Interviewer: The target is glia maturation factor: IESLVVCDVDEDLVKKLKEFRFRKETNNAAIVMKIDKDKQLVILDEEHEDISPDDLKDELPERQPRYPLNEQPYQHDDGRVSYPLCFIFSSPVGCRPEQQMMYAGSKNKLVQTVQLTKVFEIRNTEDLTEEWLREKLGFFR

The starting minibinder is: GYEARIKDLLAAAPGMSAEETFLRLLEIFFAIPENGSKAERELREHLWNILLVVFGEYLKEEAEKAKRSGKHHHHQ

Predicted complex (target, then binder):
């Protein structure tokens, strides 16, 4: 049963994620990933440049899970600026059990494949806001 | 706390569909902080294993529904 809910990461997506992780740009950017159920693969859904978290939430389906990966500048209390790469598991309430299990079961493999460290979960796309991310990132100070 | 909620839900599960049981357990799973205390992380892992079992029951129920409904538009 566990093998039915754990998807591999598409090789082209792995390449894209490595490029995204090591990008040198300082603007807001995001990649949205999804599961192709028939192939049991995590694949690229959309790419966005110069997109705020508040606008990114409007690009996410309200009734389907997704894995947005967001990079934005974060100013620390001491004035230092970093560019954390934030992985967000969006699993909206109301999605079918199969979708929720596939995304929940595949999350760790995806995160480990790209060695992501800032991993967050939301149960409503409206929860993805700049304020919410700042609060979550403040936990890592 | 979370443990009591899980126990109460599992005690009620025989009167519920696997889909309903699964969805209610999943809400508890997401409510437990992923980066919380050791006890919370261990409970989350345990609940994940319960979710896998209930998901298997859900799949059996869905397969039974598919057999009963038949395929009305297949090959048309």
């Amino acid at each position: 049963i566990e093998s039915l809910v754990v998807c591999d990461v598409d090789e082209d997506l792995v390449k894209k994620l490595k490029e995204f992780r090591f990008r040198k740009e300082t603007n807001n950017a995001a990649i949205v990933m999804k599961i192709d159920k028939d192939k049991q693969l995590v694949i690229l859904d959309e790419e966005h440049e110069d997109i705020s978290p508040d606008d990114l939430k409007d690009e996410l389906p309200e009734r389907q899970p997704r894995y947005p990966l967001n990079e934005q500048p974060y100013q620390h209390d001491d004035g230092r600026v970093s560019y954390p790469l934030c992985f967000i598991f969006s699993s909206p309430v109301g999605c079918r059990p199969e979708q929720q299990m596939m995304y929940a079961g595949s999350k760790n493999k995806l995160v480990q494949t790209v060695q992501l460290t800032k991993v967050f979960e939301i149960r409503n796309t409206e929860d993805l806001t700049e304020e919410w991310l700042r609060e979550k990132l403040g936990f890592f100070r | 706390g979370y443990e009591a909620r899980i126990k109460d839900l599992l005690a009620a599960a025989p009167g519920m569909s696997a889909e309903e049981t699964f969805l209610r357990l999943l809400e508890i799973f997401f409510a437990i902080p992923e980066n919380g205390s050791k006890a919370e992380r261990e409970l989350r892992e345990h609940l994940w294993n319960i979710l896998l079992v209930v998901f298997g029951e859900y799949l059996k129920e869905e397969a039974e529904k598919a057999k009963r409904s038949g395929k009305h538009h297949h090959h048309q």

Designer: Every structure and binding effect here comes from computation, not experiment.

Interviewer: How does F30W/Y58H affect recognition of the target?

Designer: Binder Phe30, in helix 2, rests against target Phe89, Ser91, Glu121 and Arg123. Binder Tyr58, in helix 3, touches target Pro97 and hydrogen-bonds to Glu98. Predicted recognition suffers greatly. No reliable pose emerges, so I can only suggest that tryptophan is too bulky or histidine too short.

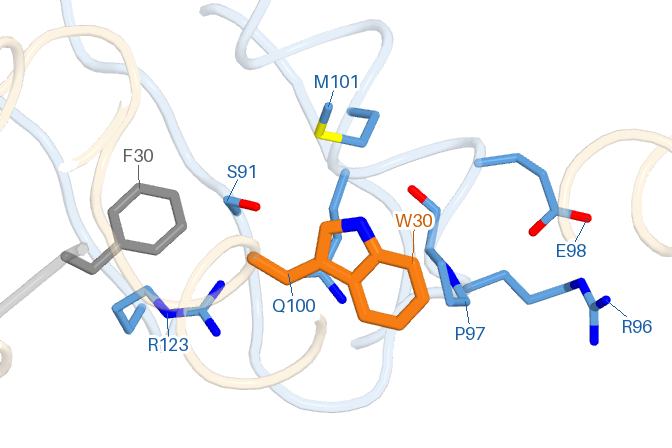
F30W overlaid on the parent pose near target Ser91, Gln100 and Arg123, with the old side chain gray, the new orange and target residues blue. Throughout, dashed lines are the polar contacts of just the one model drawn; the discussion ignores those that don't recur across predictions.

Interviewer: Is E19L/L51F bad news for binding?

Designer: Binder Glu19, in helix 2, touches target Pro97, while binder Leu51, in helix 3, grazes target Met101. Yes, predicted binding suffers badly. The mutant cannot be placed with confidence, and the contacts don't explain why.

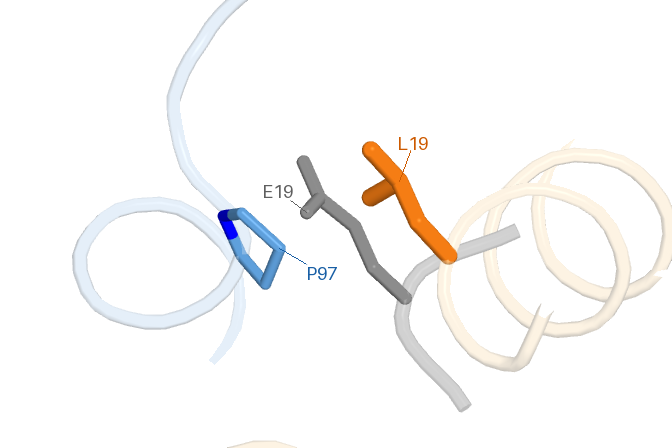
E19L overlaid on the parent pose beside target Pro97.

Interviewer: Characterise the outcome of F22A/E34V.

Designer: Binder Phe22, in helix 2, covers target Pro97 and Met101. The binder's loop residue Glu34 forms a salt bridge with target Lys107 but sits near the similarly charged Glu121. Modelled binding is severely impaired, with no dependable pose. Alanine may leave a hydrophobic gap, though either edit could be responsible.

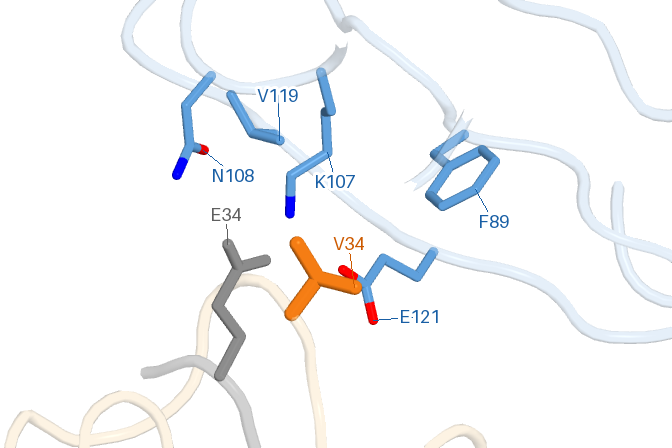
E34V overlaid on the parent pose near target Lys107, Val119 and Glu121.

Interviewer: Help me understand what L23D/W48Q does to recognition.

Designer: Binder Leu23, in helix 2, meets target Pro97. Binder Trp48, in helix 3, lies across target Met101, Ala104 and Gly105. Recognition is predicted to fall sharply. Aspartate only brushes the proline, and glutamine makes no lasting contact. These polar replacements probably leave the target helix poorly covered.

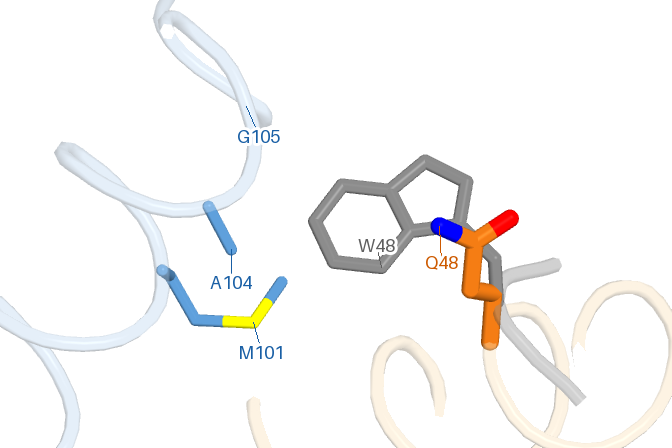
W48Q beside target Met101, Ala104 and Gly105.

Interviewer: Frankly, does E19Y/E27D hurt binding?

Designer: Binder Glu19 touches target Pro97, and binder Glu27, also in helix 2, forms a salt bridge with target Arg123. No, predicted binding rises, and this becomes the parent sequence. Both contacts persist. Tyrosine may suit the proline ring, or the shorter aspartate may hold the bridge more neatly, but I can't separate their effects.

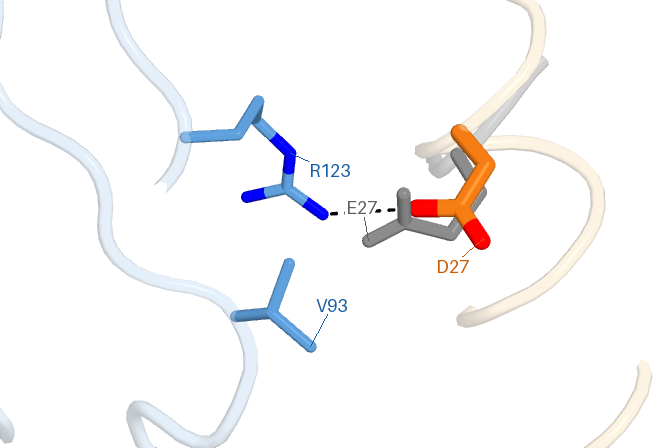
E27D beside target Val93 and Arg123.

Interviewer: What is the binding outcome of F55L/Y58W?

Designer: Binder Phe55, in helix 3, contacts target Pro97, Glu98 and Met101, next to binder Tyr58 and its hydrogen bond. Computed binding is heavily impaired, and the pose is uncertain. Losing the phenylalanine ring, the tyrosine hydroxyl or both may loosen the hold on the target helix.

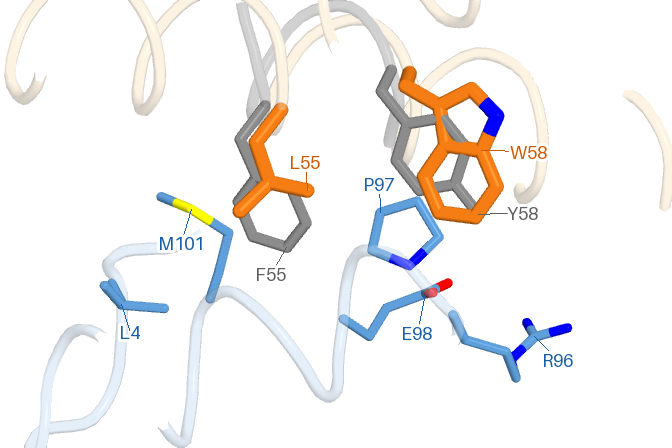
F55L/Y58W overlaid on the parent pose near target Pro97, Glu98 and Met101.

Interviewer: How does recognition respond to F30H/H74R?

Designer: Binder Phe30 sits on the target patch around Phe89, while binder His74, late in helix 3, has no stable partner. Predicted recognition suffers greatly. The new histidine hydrogen-bonds to target Glu121 and keeps Phe89 and Arg123, but loses Ser91. Binder Arg74 engages nothing, so I suspect the smaller, more polar ring at position 30.

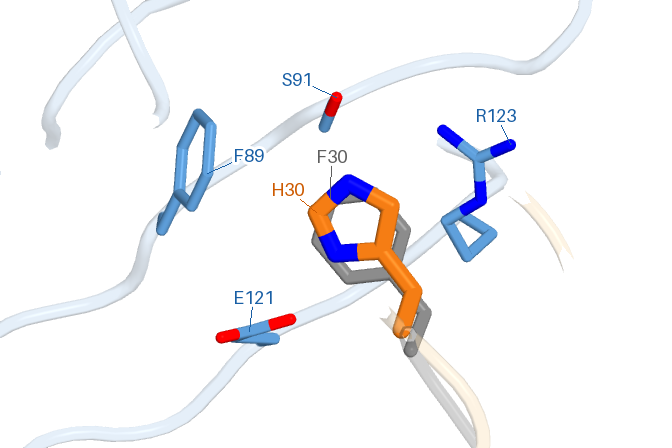
F30H among target Phe89, Ser91, Glu121 and Arg123.

Interviewer: Is E34L/L59F bad news?

Designer: Binder Glu34 pairs with target Lys107, and binder Leu59, in helix 3, skims target Glu98. Yes, expected binding drops steeply. Leucine meets target Val119, Phe120 and Glu121, and phenylalanine reaches target Leu4, but binder Phe55 and Tyr58 both lose target Pro97. Extra bulk at position 59 may disturb those neighbours.

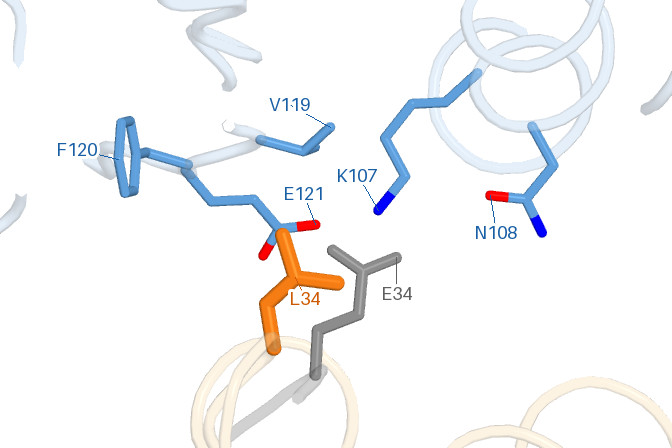
E34L near target Lys107, Val119, Phe120 and Glu121.

Interviewer: Characterise binding with F30N/K60G.

Designer: Binder Phe30 covers the target's Phe89 patch, while binder Lys60, in helix 3, makes no consistent contact. Predicted binding is severely impaired, with no trustworthy pose. Asparagine probably cannot replace the aromatic packing, and glycine may also destabilise the helix.

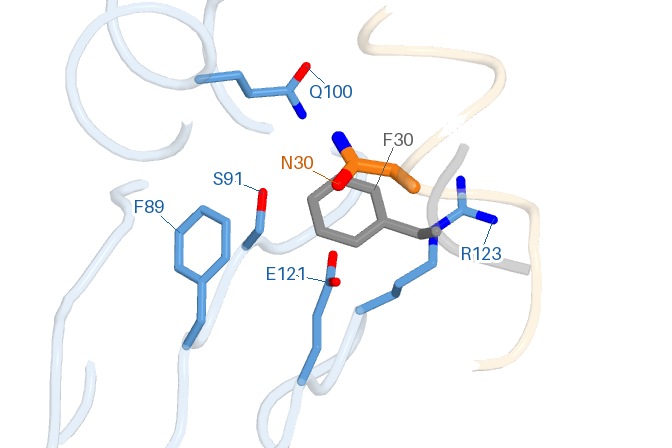
F30N near target Phe89, Ser91, Glu121 and Arg123.

Interviewer: I wonder what F55I/L59K does to recognition.

Designer: Binder Phe55 spans target Pro97, Glu98 and Met101, and binder Leu59 just reaches that glutamate. Modelled recognition suffers badly. Lysine gains a salt bridge to target Glu98, but isoleucine loses contact with it, the binder shifts, and the bridge to target Lys107 breaks. The ring may help seat the binder, though lysine could also drive the shift.

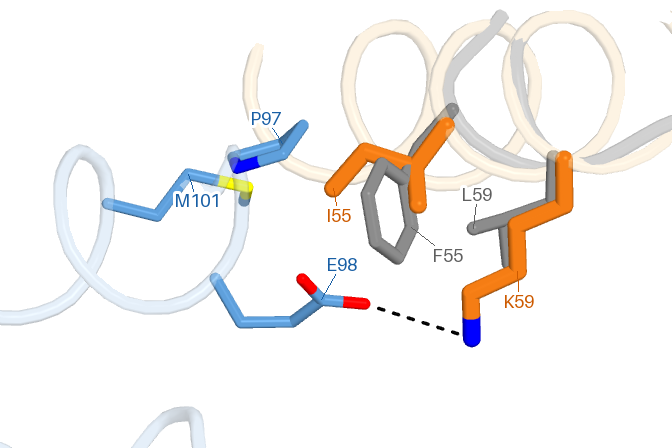
F55I/L59K near target Pro97, Glu98 and Met101, with the parent overlaid on the mutant's pose.

Interviewer: Plainly, does F22E/N35Q hurt?

Designer: Binder Phe22 lies on target Pro97 and Met101, and the binder's loop residue Asn35 has no regular partner. Yes, predicted binding falls a long way, and no convincing pose remains. Burying a charge against those nonpolar residues is a plausible cause.

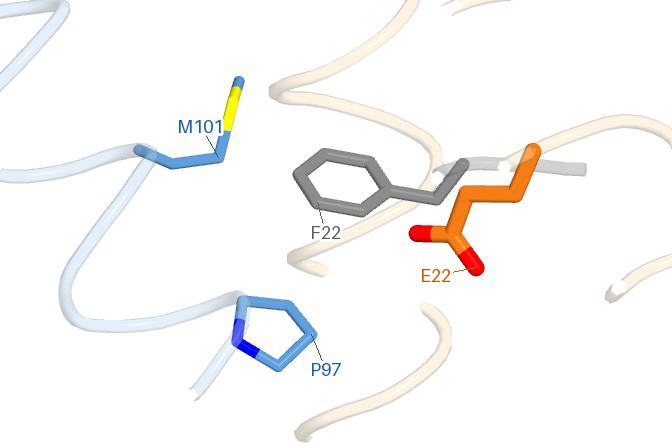
F22E overlaid on the parent pose beside target Pro97 and Met101.

Interviewer: Describe the outcome of L9V/F22L.

Designer: Binder Leu9, in helix 1, doesn't steadily touch the target, while binder Phe22 covers target Pro97 and Met101. Predicted binding improves, making this the parent sequence. The new leucine keeps the proline contact, and binder Leu26 now reaches both target residues. Valine engages nothing. A smaller hydrophobic residue at 22 may let helix 2 settle better, though L9V could contribute indirectly.

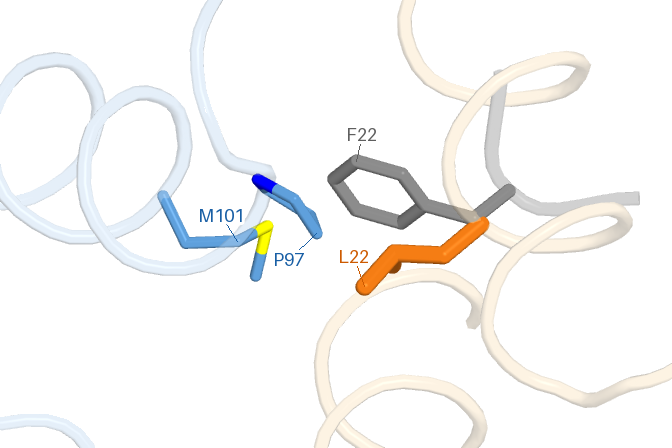
F22L beside target Pro97 and Met101.

Interviewer: How does Y19E/E34I affect recognition?

Designer: Binder Tyr19 rests on target Pro97, and binder Glu34 sits by target Lys107 and Glu121. Computed recognition improves, and both edits enter the parent sequence. The restored glutamate still touches the proline. Isoleucine gives up the salt bridge but packs against target Glu121, and binder Asn35 gains a hydrogen bond to the backbone of target Val119. Relieving charge repulsion may let the loop fit more closely.

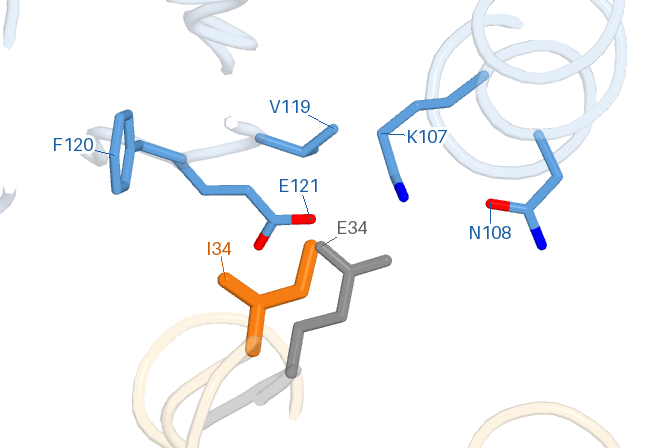
E34I near target Lys107, Val119 and Glu121.

Interviewer: Is I34L/G56Q bad news for binding?

Designer: Binder Ile34 touches target Glu121, while binder Gly56, in helix 3, has no settled contact. No, the prediction is about neutral, and the parent sequence stays. Leucine meets target Val119, Phe120 and Glu121, and glutamine brushes the target's N-terminus. Either hydrophobic residue seems acceptable at 34, which casts suspicion on L59F in the earlier pair.

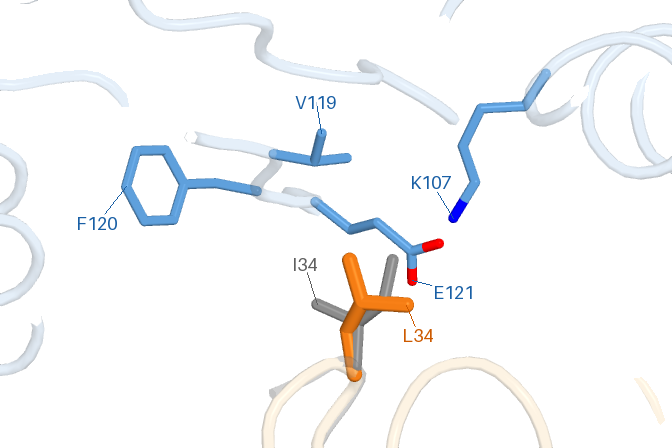
I34L beside target Val119, Phe120 and Glu121.

Interviewer: Characterise the effect of F30S/W48F.

Designer: Binder Phe30 occupies the target's Phe89 patch, and binder Trp48 touches target Leu4, Met101, Ala104 and Gly105. Predicted binding is greatly impaired. Serine hydrogen-bonds to target Glu121 and Arg123 but loses Phe89 and Ser91, while phenylalanine at 48 loses target Leu4. The hydrogen bonds apparently cannot repay the lost packing.

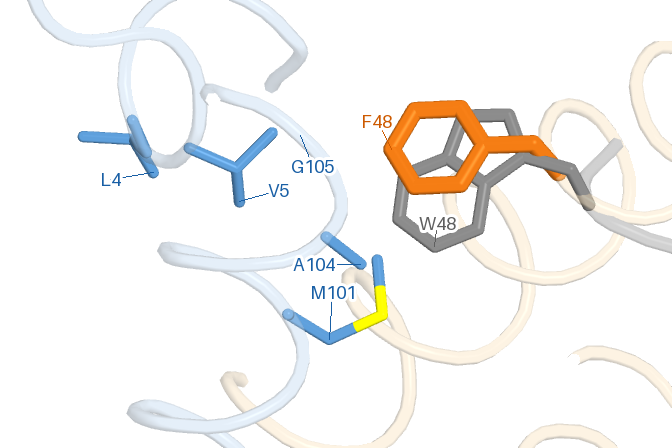
W48F near target Leu4, Met101, Ala104 and Gly105.

Interviewer: What happens to recognition with L26N/F30H?

Designer: Binder Leu26, in helix 2, contacts target Gln100 and Met101, one turn from binder Phe30 on its patch. Modelled recognition suffers severely. Asparagine hydrogen-bonds to target Gln100 and histidine to Glu121, but they lose target Met101 and Ser91 respectively. Again, polar groups seem poor substitutes for hydrophobic surface.

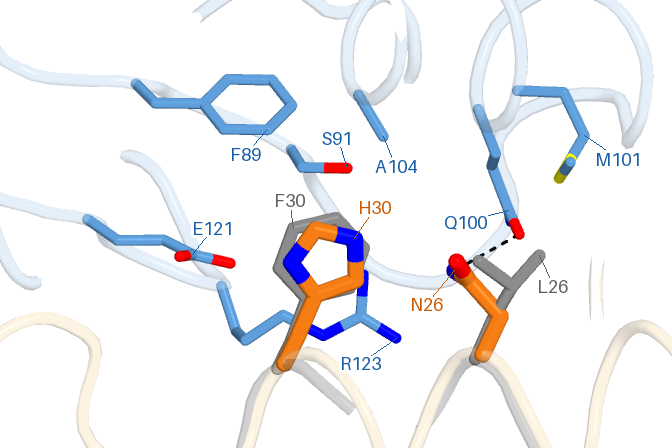
L26N/F30H near target Phe89, Gln100, Met101 and Glu121.

Interviewer: Which design ranks highest overall?

Designer: The one carrying L9V/F22L/E27D/E34I, which has a confidently modelled interface and is predicted to bind far better than the start: GYEARIKDVLAAAPGMSAEETLLRLLDIFFAIPINGSKAERELREHLWNILLVVFGEYLKEEAEKAKRSGKHHHHQ

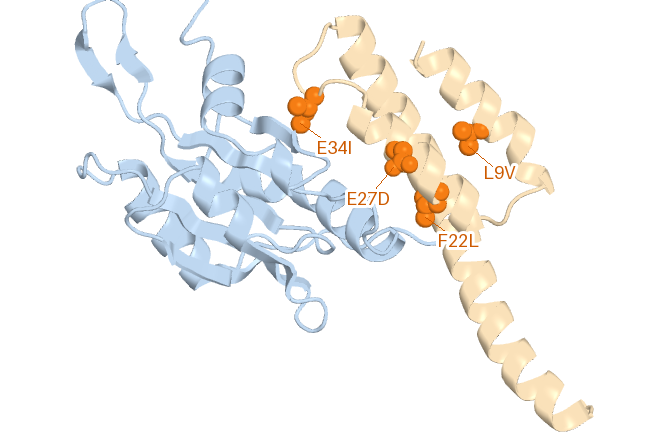
The whole final complex, with the target pale blue, the binder pale orange and side chains differing from the start as orange spheres.

Interviewer: What does this target want from a binder?

Designer: The predictions favour hydrophobic cover over two patches. On the target strands around Phe89 and Glu121, they favour phenylalanine at binder position 30: every mutant replacing it ranks far lower, although each carries a second edit. Beside it, they favour aspartate at 27 facing target Arg123, and isoleucine or leucine at 34. Binder Arg44 also pairs with target Glu121, but is never varied.

On the target helix from Pro97 to Gly105, they favour binder leucines at 22, 23 and 26, together with the aromatic Trp48, Phe55 and Tyr58. Position 19 appears to accept glutamate or tyrosine.

They disfavour very small or polar residues in either patch, even when these add hydrogen bonds, and probably also an acidic residue at 34 or a bulky ring at 59.